# Reading a minibinder interface on a PadR family regulator

The target is a DNA-binding transcriptional regulator of the PadR family from Deinococcus, possibly a single domain of it. The binder is a helical miniprotein of 64 residues.

Target sequence: MNTPAMDPQQLKGHLDLLLLATLEDSPRYGGQIIADVQAATDGFFNLREGTLYPALHRLEKAGWISGEFQQLPRGGSPVKVYTLTPTGRTELREQREKYERFASAVRGVIGGSV

Starting binder sequence: DVKSIIEEYYEYYNHRGDPEAAAEFWQLLKVAAATSPEELERRAKAVERKYKHLIKDPDFNPFQ

Structure prediction before any mutation:
């Protein structure tokens, strides 16, 4: 089956929520975030580095995540590891609730529970 | 700011496996605290121009 092209407006409108959610349980660096989102959505979202890193830096500037360069045990060049801040956890909860309310409203019109 | 822009380029090139480009941006990060913002920006733009041909993401332009 050919996967339909993702509507960039759908990703753009939910990117912050996706990124905050990927950091809820543990810190991650950018490569892990890309892999986690791809796996969790069965490839529906494929975050490009050129989309990912500007968004991460925007969330860091907002104070919702914090980043620290770390040397991984395997060696090599340092990576920036991002952690959800307490303010970011509050923001994630609020954005999740807002999305769930939106999704419930839409389902009420288009139909049915599964 | 200019330091955040340099970090975006570093992360981009490091993740994509372009170590020469990543290393040059990393060197700028190492000296950022001792370099005026104007000089840091000038140096960062020079490195950006040098490696621009490796950028595969058409919308990726942290200076924009």
């Amino acid at each position: 089956m050919n996967t339909p092209a993702m509507d960039p407006q759908q990703l753009k409108g939910h990117l912050d929520l996706l990124l905050l959610a990927t950091l809820e349980d543990s810190p991650r660096y950018g490569g892990q975030i890309i892999a986690d989102v791809q796996a969790a959505t069965d490839g529906f979202f494929n975050l490009r580095e050129g989309t990912l890193y500007p968004a991460l830096h925007r969330l860091e500037k907002a104070g919702w995540i914090s980043g620290e360069f770390q040397q991984l045990p395997r060696g090599g060049s340092p990576v920036k590891v991002y952690t959800l801040t307490p303010t970011g956890r509050t923001e994630l909860r609020e954005q999740r609730e807002k999305y769930e309310r939106f999704a419930s409203a839409v389902r009420g019109v288009i139909g049915g529970s599964v | 700011d200019v330091k955040s822009i340099i970090e975006e380029y570093y992360e981009y090139y490091n993740h994509r496996g372009d170590p020469e480009a990543a290393a040059e941006f990393w060197q700028l990060l190492k000296v950022a605290a001792a370099t005026s913002p104007e000089e840091l920006e000038r140096r960062a733009k020079a490195v950006e121009r040098k490696y621009k041909h490796l950028i595969k993401d058409p919308d990726f332009n942290p200076f924009q």

The site on the target includes a helical stretch carrying Glu49, Gly50, Tyr53, Pro54, His57 and Glu60, strands carrying Phe69, Lys80 and Tyr82, and loops carrying Arg48, Ser77 and Pro78. All structures and outcomes here are computed rather than measured, so real binding may differ.

Every mutation is in the binder. Each mutant is made from and compared with the template, meaning the best design so far.

## 1. Positions 8 and 16

What do p.Glu8Met and p.Arg16Gln do together in helix 1?

Prediction: Computed binding goes up, and this mutant becomes the template. Glu8 packs against target His57, whereas Met8 also reaches Tyr53 and Pro54. Gln16 replaces a salt bridge to target Glu49 with a hydrogen bond. Flexible, nonpolar methionine plausibly suits those rings, but neither mutation is tested alone.

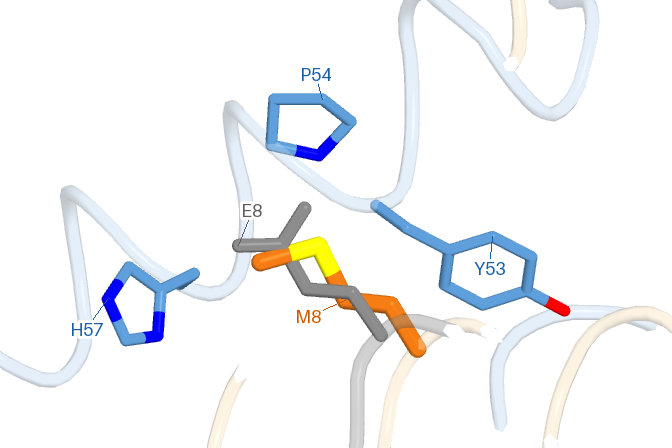
The p.Glu8Met site with target Tyr53, Pro54 and His57, showing the old side chain in gray, the new in orange and target residues in blue. The close-ups each come from a single predicted structure, whose polar contacts are dashed; the discussion ignores those that don't recur across predictions.

## 2. Position 26

How does p.Trp26Val, in helix 2, fare?

Prediction: It is strongly disfavored by the calculation. Trp26 rests against target Phe69 and Pro78, while valine makes no lasting contact. Binder Leu29 also leaves Phe69, and binder Asp59 loses its salt bridge to target Arg48. Valine is probably too small to cover this nonpolar patch.

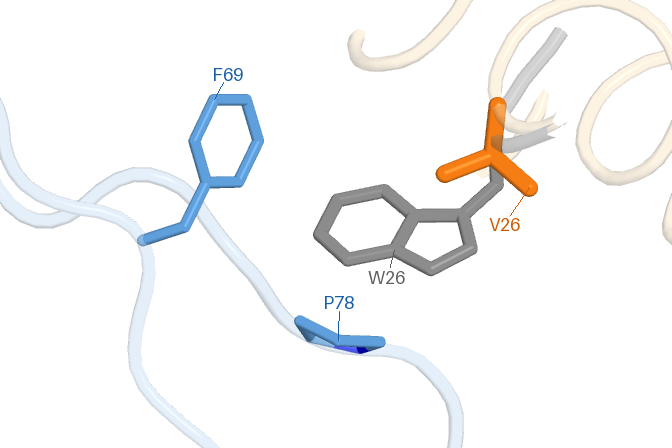
The p.Trp26Val site with target Phe69 and Pro78.

## 3. Position 15

What follows from p.His15Asn in helix 1?

Prediction: Computed binding stays about level, and the template stands. Histidine and asparagine both hydrogen-bond to target Glu49, so the amide appears to be an adequate substitute for the ring.

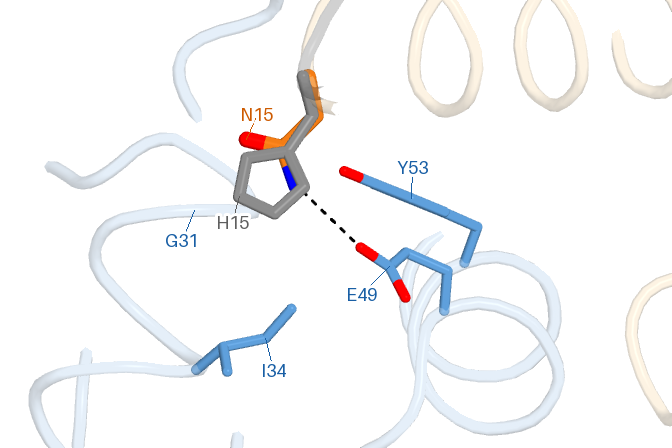
The p.His15Asn site with target Gly31, Ile34, Glu49 and Tyr53.

## 4. Position 10

What is the effect of p.Tyr10Arg in helix 1?

Prediction: The modelled interface deteriorates severely. Tyr10 packs against target Phe69 and Pro78 and hydrogen-bonds to the Pro78 backbone. With arginine, the binder cannot be placed reliably. A flexible, charged chain is probably a poor replacement for a ring that offers both a flat surface and a hydroxyl.

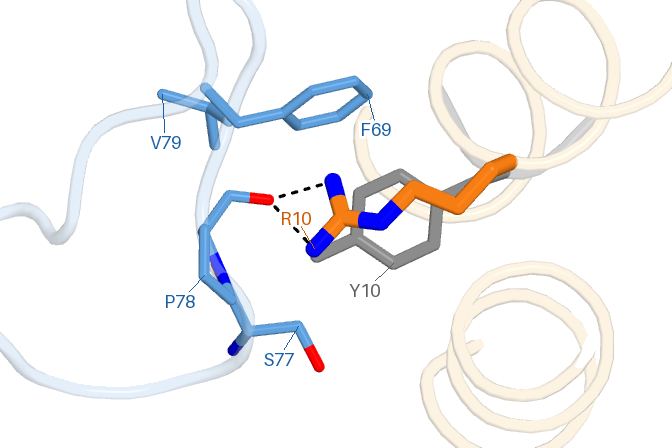
The p.Tyr10Arg site with target Phe69, Ser77, Pro78 and Val79.

## 5. Position 13

How does the design respond to p.Tyr13Leu in helix 1?

Prediction: The mutation is predicted to improve binding and joins the template. Neither residue touches the target consistently, but binder Tyr12 now meets target Gly50, and binder His15 gains a hydrogen bond to target Tyr53. The effect may be indirect, with helix-friendly leucine adjusting how its neighbors sit.

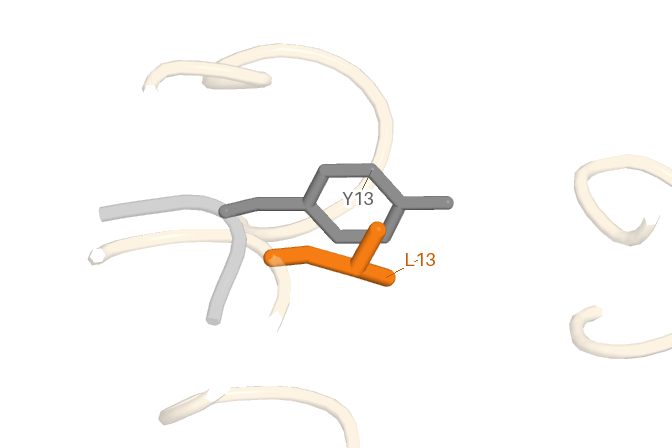
The p.Tyr13Leu site, with no target residue near enough to draw.

## 6. Position 34

What does the loop mutation p.Ala34Thr do?

Prediction: Computed binding hardly moves, so the mutation is not kept. Neither side chain has a lasting contact with the target, which probably leaves the added hydroxyl little to contribute.

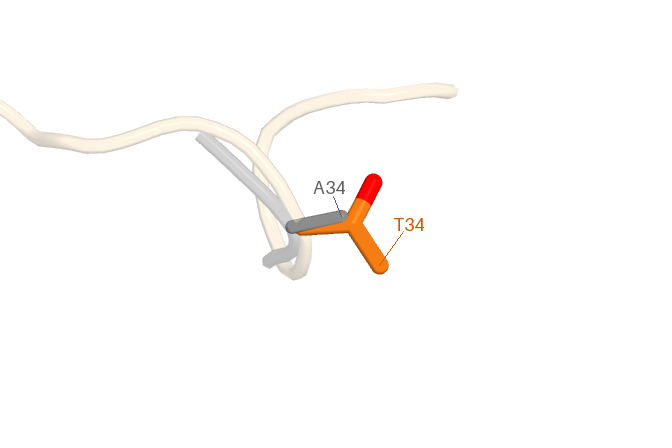
The p.Ala34Thr site, with no target residue within drawing range.

## 7. Position 7

What happens with p.Glu7Met in helix 1?

Prediction: It is predicted to impair binding greatly. Glu7 lies against target His57 and Phe69 and forms a salt bridge with Lys80, although it sits near the like-charged Glu60. Methionine touches Phe69 and Lys80 but cannot pair charges, and contacts shift elsewhere too. The salt bridge seems to outweigh any repulsion.

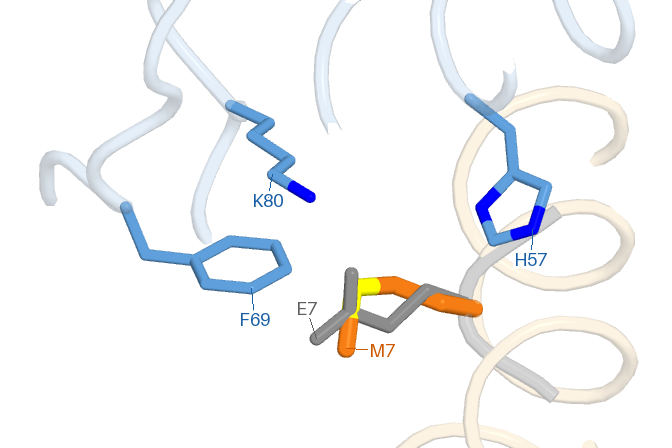
The p.Glu7Met site with target His57, Phe69 and Lys80.

## 8. Positions 11 and 15

How do p.Glu11Tyr and p.His15Lys fare together in helix 1?

Prediction: The calculation heavily disfavors the pair and finds no dependable binding arrangement. In the template, Glu11 packs against target Tyr53 and Lys80 and hydrogen-bonds to His57 and Tyr82, while His15 bonds to target Glu49 and Tyr53. Tyrosine may crowd the polar site around position 11, though lysine could contribute to the loss.

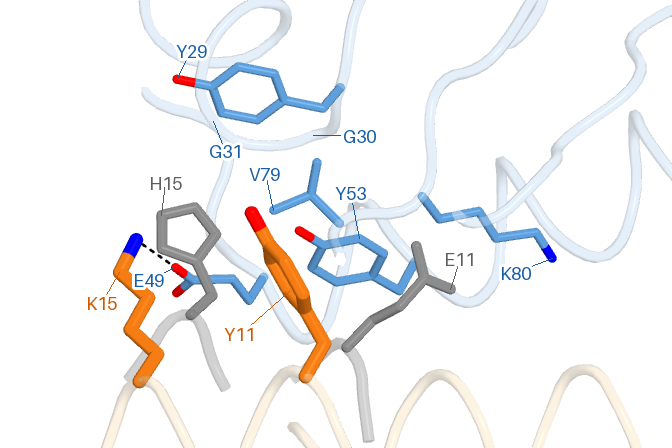
The p.Glu11Tyr and p.His15Lys sites with target residues including Glu49, Tyr53 and Lys80.

## 9. Positions 15, 59 and 60

What comes of combining p.His15Phe with the loop mutations p.Asp59Ser and p.Phe60Leu?

Prediction: Computed binding goes down sharply. Phe15 packs against target Gly31, Ile34, Glu49 and Tyr53 but lacks histidine's hydrogen bonds. Ser59 exchanges a salt bridge with target Arg48 for a hydrogen bond to the Gly50 backbone, and binder Asp57 also loses its Arg48 bridge. Leu60, like phenylalanine, covers target Gly50 and Pro54. No single mutation can be blamed.

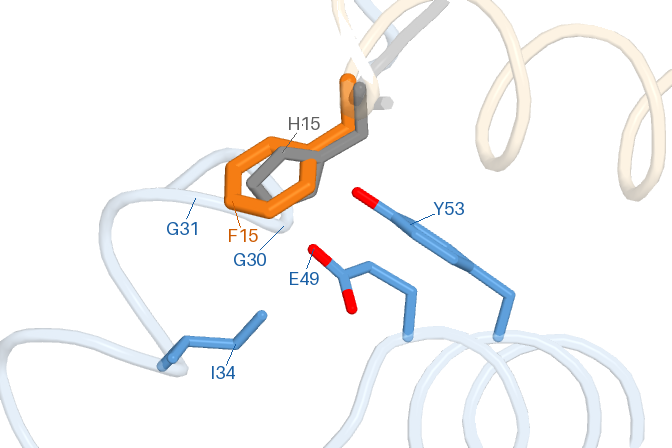
The p.His15Phe site with target Gly30, Gly31, Ile34, Glu49 and Tyr53.

## 10. Positions 7, 12 and 16

What do p.Glu7Ala, p.Tyr12Met and p.Gln16Ser do to helix 1?

Prediction: Together they are predicted to diminish binding markedly. Ala7 retains only target Phe69, losing the Lys80 salt bridge. Met12 keeps target Glu49 but trades Gly50 for Tyr53, and Ser16 only grazes Glu49. Binder Glu11 also loses its hydrogen bond to target His57. The missing charge at position 7 is a plausible cause, as in mutant 7, but is not isolated here.

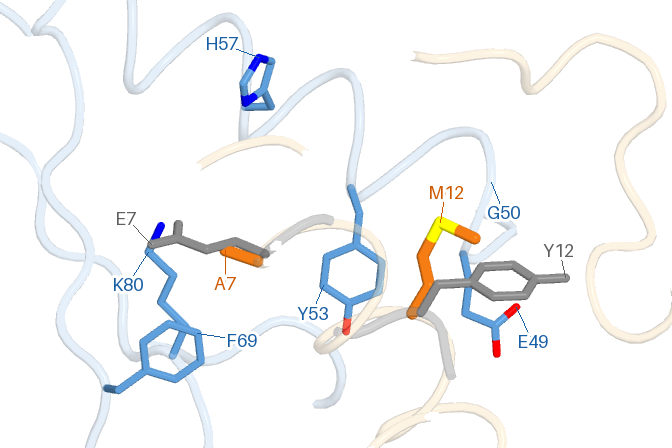
The p.Tyr12Met and p.Glu7Ala sites with target Glu49, Gly50, Tyr53, His57, Phe69 and Lys80.

## 11. Position 11

What is the result of p.Glu11Asn?

Prediction: The modelled interface deteriorates greatly. Asparagine keeps the contact with target Tyr53 but loses Lys80 and the hydrogen bonds to His57 and Tyr82. Binder Ser4 and Glu7 also let go of target His57. Polarity alone seems insufficient without glutamate's reach and charge.

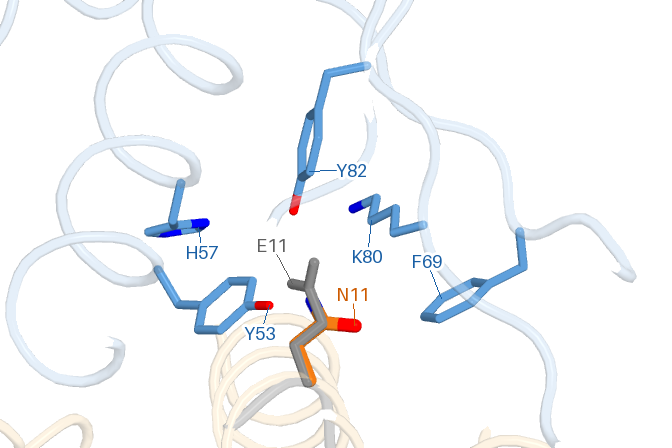
The p.Glu11Asn site with target Tyr53, His57, Phe69, Lys80 and Tyr82.

## 12. Position 57

How does p.Asp57Ala, in the binder's last loop, compare?

Prediction: Computed binding is essentially unchanged, and the template keeps aspartate. Asp57 forms a salt bridge with target Arg48 and a hydrogen bond to the Gly50 backbone, while alanine merely brushes Gly50. Binder Asp59 loses its Arg48 bridge as well. These links may add little because water competes for exposed charges.

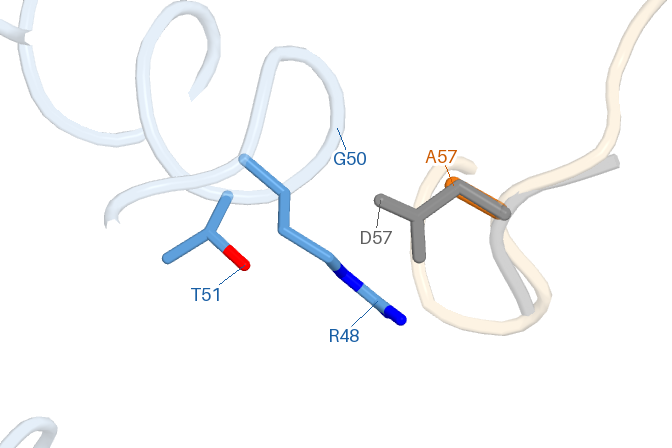
The p.Asp57Ala site with target Arg48, Gly50 and Thr51.

## 13. Position 8

What does p.Met8Trp do?

Prediction: Computed binding drops steeply. Tryptophan touches target Tyr53, Pro54 and His57 just as methionine does, but binder Glu7 and Glu11 lose their contacts with His57. The rigid, bulky ring may displace helix 1, at a cost that new contacts elsewhere do not repay.

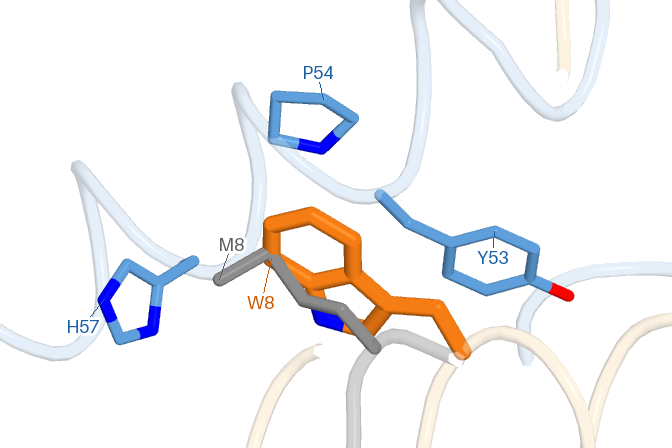
The p.Met8Trp site with target Tyr53, Pro54 and His57.

## 14. Positions 11 and 16

How does the pairing of p.Glu11His and p.Gln16Ser fare?

Prediction: It is predicted to impair binding severely. His11 packs against target Tyr53, Phe69 and Lys80 without glutamate's hydrogen bonds to His57 and Tyr82. Ser16 loses the bond to target Glu49, and binder Asn14 its bond to the target Pro78 backbone. Mutant 11 suggests that replacing Glu11 could suffice, although serine's share is unknown.

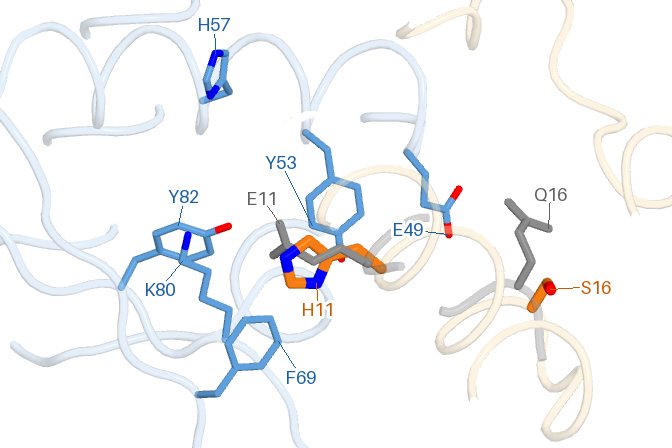
The p.Glu11His and p.Gln16Ser sites with target Glu49, Tyr53, His57, Phe69, Lys80 and Tyr82.

## 15. Position 29

What follows from p.Leu29Arg in helix 2?

Prediction: The calculation rates it about even with the template, which keeps leucine. Both residues lie against target Phe69. Arginine's hydrocarbon stem may provide similar packing while its charge stays in water.

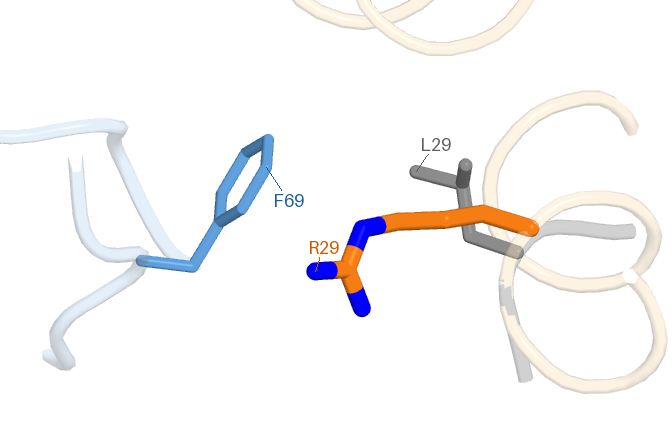
The p.Leu29Arg site with target Phe69.

## 16. Positions 15, 19 and 45

What do p.His15Ser, p.Pro19Ser and p.Lys45Arg, in helices 1, 2 and 3 respectively, do together?

Prediction: They are predicted to boost binding, and all three enter the template. Ser15 only skims target Glu49 and Tyr53, giving up histidine's hydrogen bonds. Positions 19 and 45 make no lasting target contact before or after. The contacts do not explain the gain, and no one mutation can be credited.

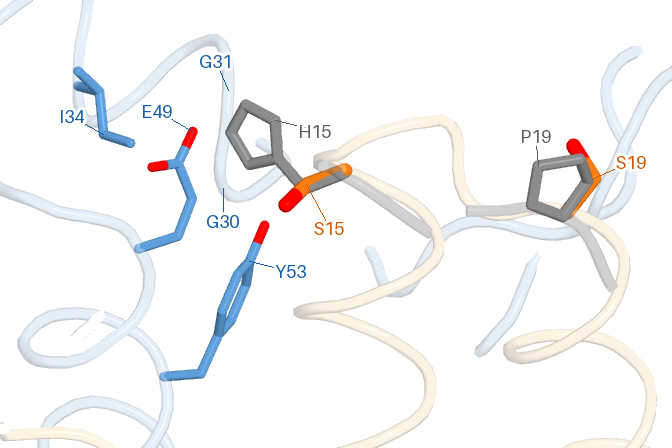
The p.His15Ser and p.Pro19Ser sites with target Gly30, Gly31, Ile34, Glu49 and Tyr53.

## 17. Position 11

What is the effect of p.Glu11Ser?

Prediction: Computed binding goes down. Serine still meets target Tyr53 but loses Lys80 and the hydrogen bonds to His57 and Tyr82, probably because it is short and uncharged. Binder Ser4 and Glu7 again part from target His57. The contacts do not show why the loss is milder than with asparagine.

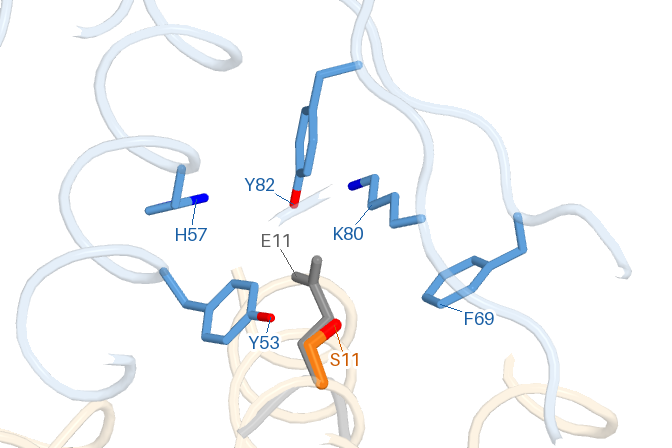
The p.Glu11Ser site with target Tyr53, His57, Phe69, Lys80 and Tyr82.

## 18. Positions 11, 26 and 29

How does the design respond to p.Glu11Ile, p.Trp26Ser and p.Leu29Tyr?

Prediction: The mutant is strongly disfavored by the calculation, which cannot seat it with confidence. Isoleucine cannot reproduce Glu11's hydrogen bonds to target His57 and Tyr82, and serine lacks Trp26's broad surface for target Phe69 and Pro78. Either loss might suffice, and the effect of tyrosine at position 29, where leucine meets target Phe69, cannot be separated.

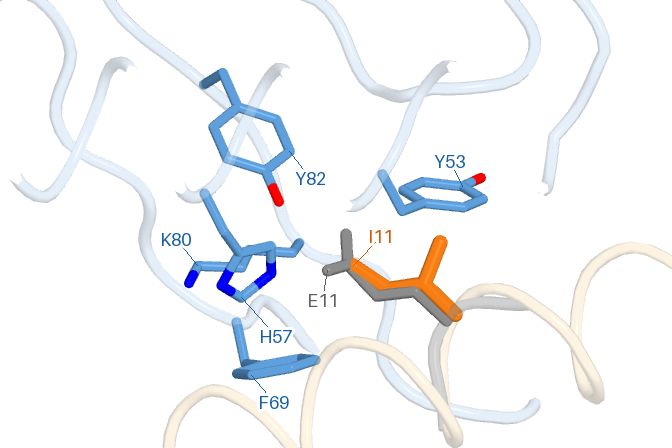
The p.Glu11Ile site, with the mutant overlaid on the template's pose, beside target Tyr53, His57, Phe69, Lys80 and Tyr82.

## 19. Positions 7 and 16

What comes of p.Glu7Asn with p.Gln16Ile?

Prediction: The modelled interface deteriorates substantially. Asn7 stays on target Phe69 but leaves His57 and replaces the Lys80 salt bridge with a hydrogen bond. Ile16 packs against target Glu49, which glutamine now only grazes. Binder Ser4 and Glu11 lose their hydrogen bonds to target His57. This fits a need for charge at position 7, though isoleucine may contribute.

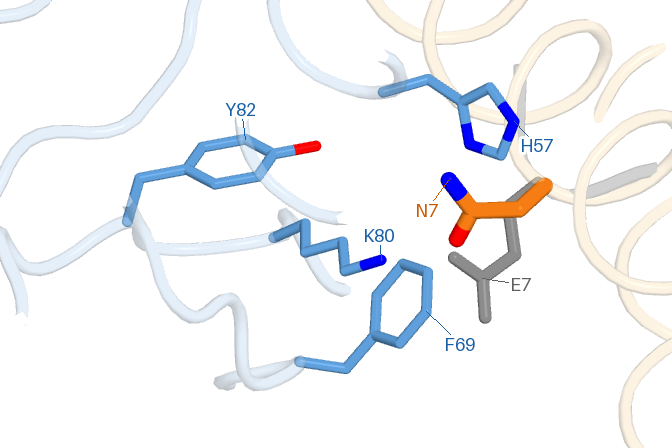
The p.Glu7Asn site with target His57, Phe69, Lys80 and Tyr82.

## The final design

Mutant 16 is the best overall, with a confidently modelled interface and predicted binding far better than at the start. It carries p.Glu8Met, p.Tyr13Leu, p.His15Ser, p.Arg16Gln, p.Pro19Ser and p.Lys45Arg.

Final binder sequence: DVKSIIEMYYEYLNSQGDSEAAAEFWQLLKVAAATSPEELERRARAVERKYKHLIKDPDFNPFQ

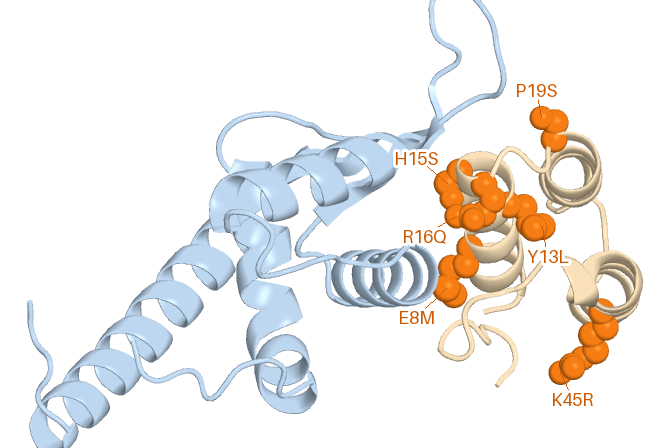
The final complex, with the target pale blue, the binder pale orange and side chains that differ from the start as orange spheres.

## What this target wants from a binder

The predictions favor an interface carried by helix 1, with glutamates at binder positions 7 and 11. Glu7 pairs with target Lys80, while Glu11 hydrogen-bonds to target His57 and Tyr82. Every mutant that replaces either is disfavored, even with a polar substitute.

The calculation also favors aromatic rings over target Phe69 and Pro78, supplied by binder Tyr10 and Trp26. Against target Tyr53, Pro54 and His57, it prefers flexible methionine to tryptophan at position 8. Leucine is favored over tyrosine at position 13, although it makes no steady target contact.

Binder positions 15, 29, 34 and 57 appear more forgiving, accepting asparagine, arginine, threonine and alanine respectively. The changes to avoid, by these predictions, are removing either key glutamate, putting arginine at position 10, shrinking Trp26 and overfilling position 8.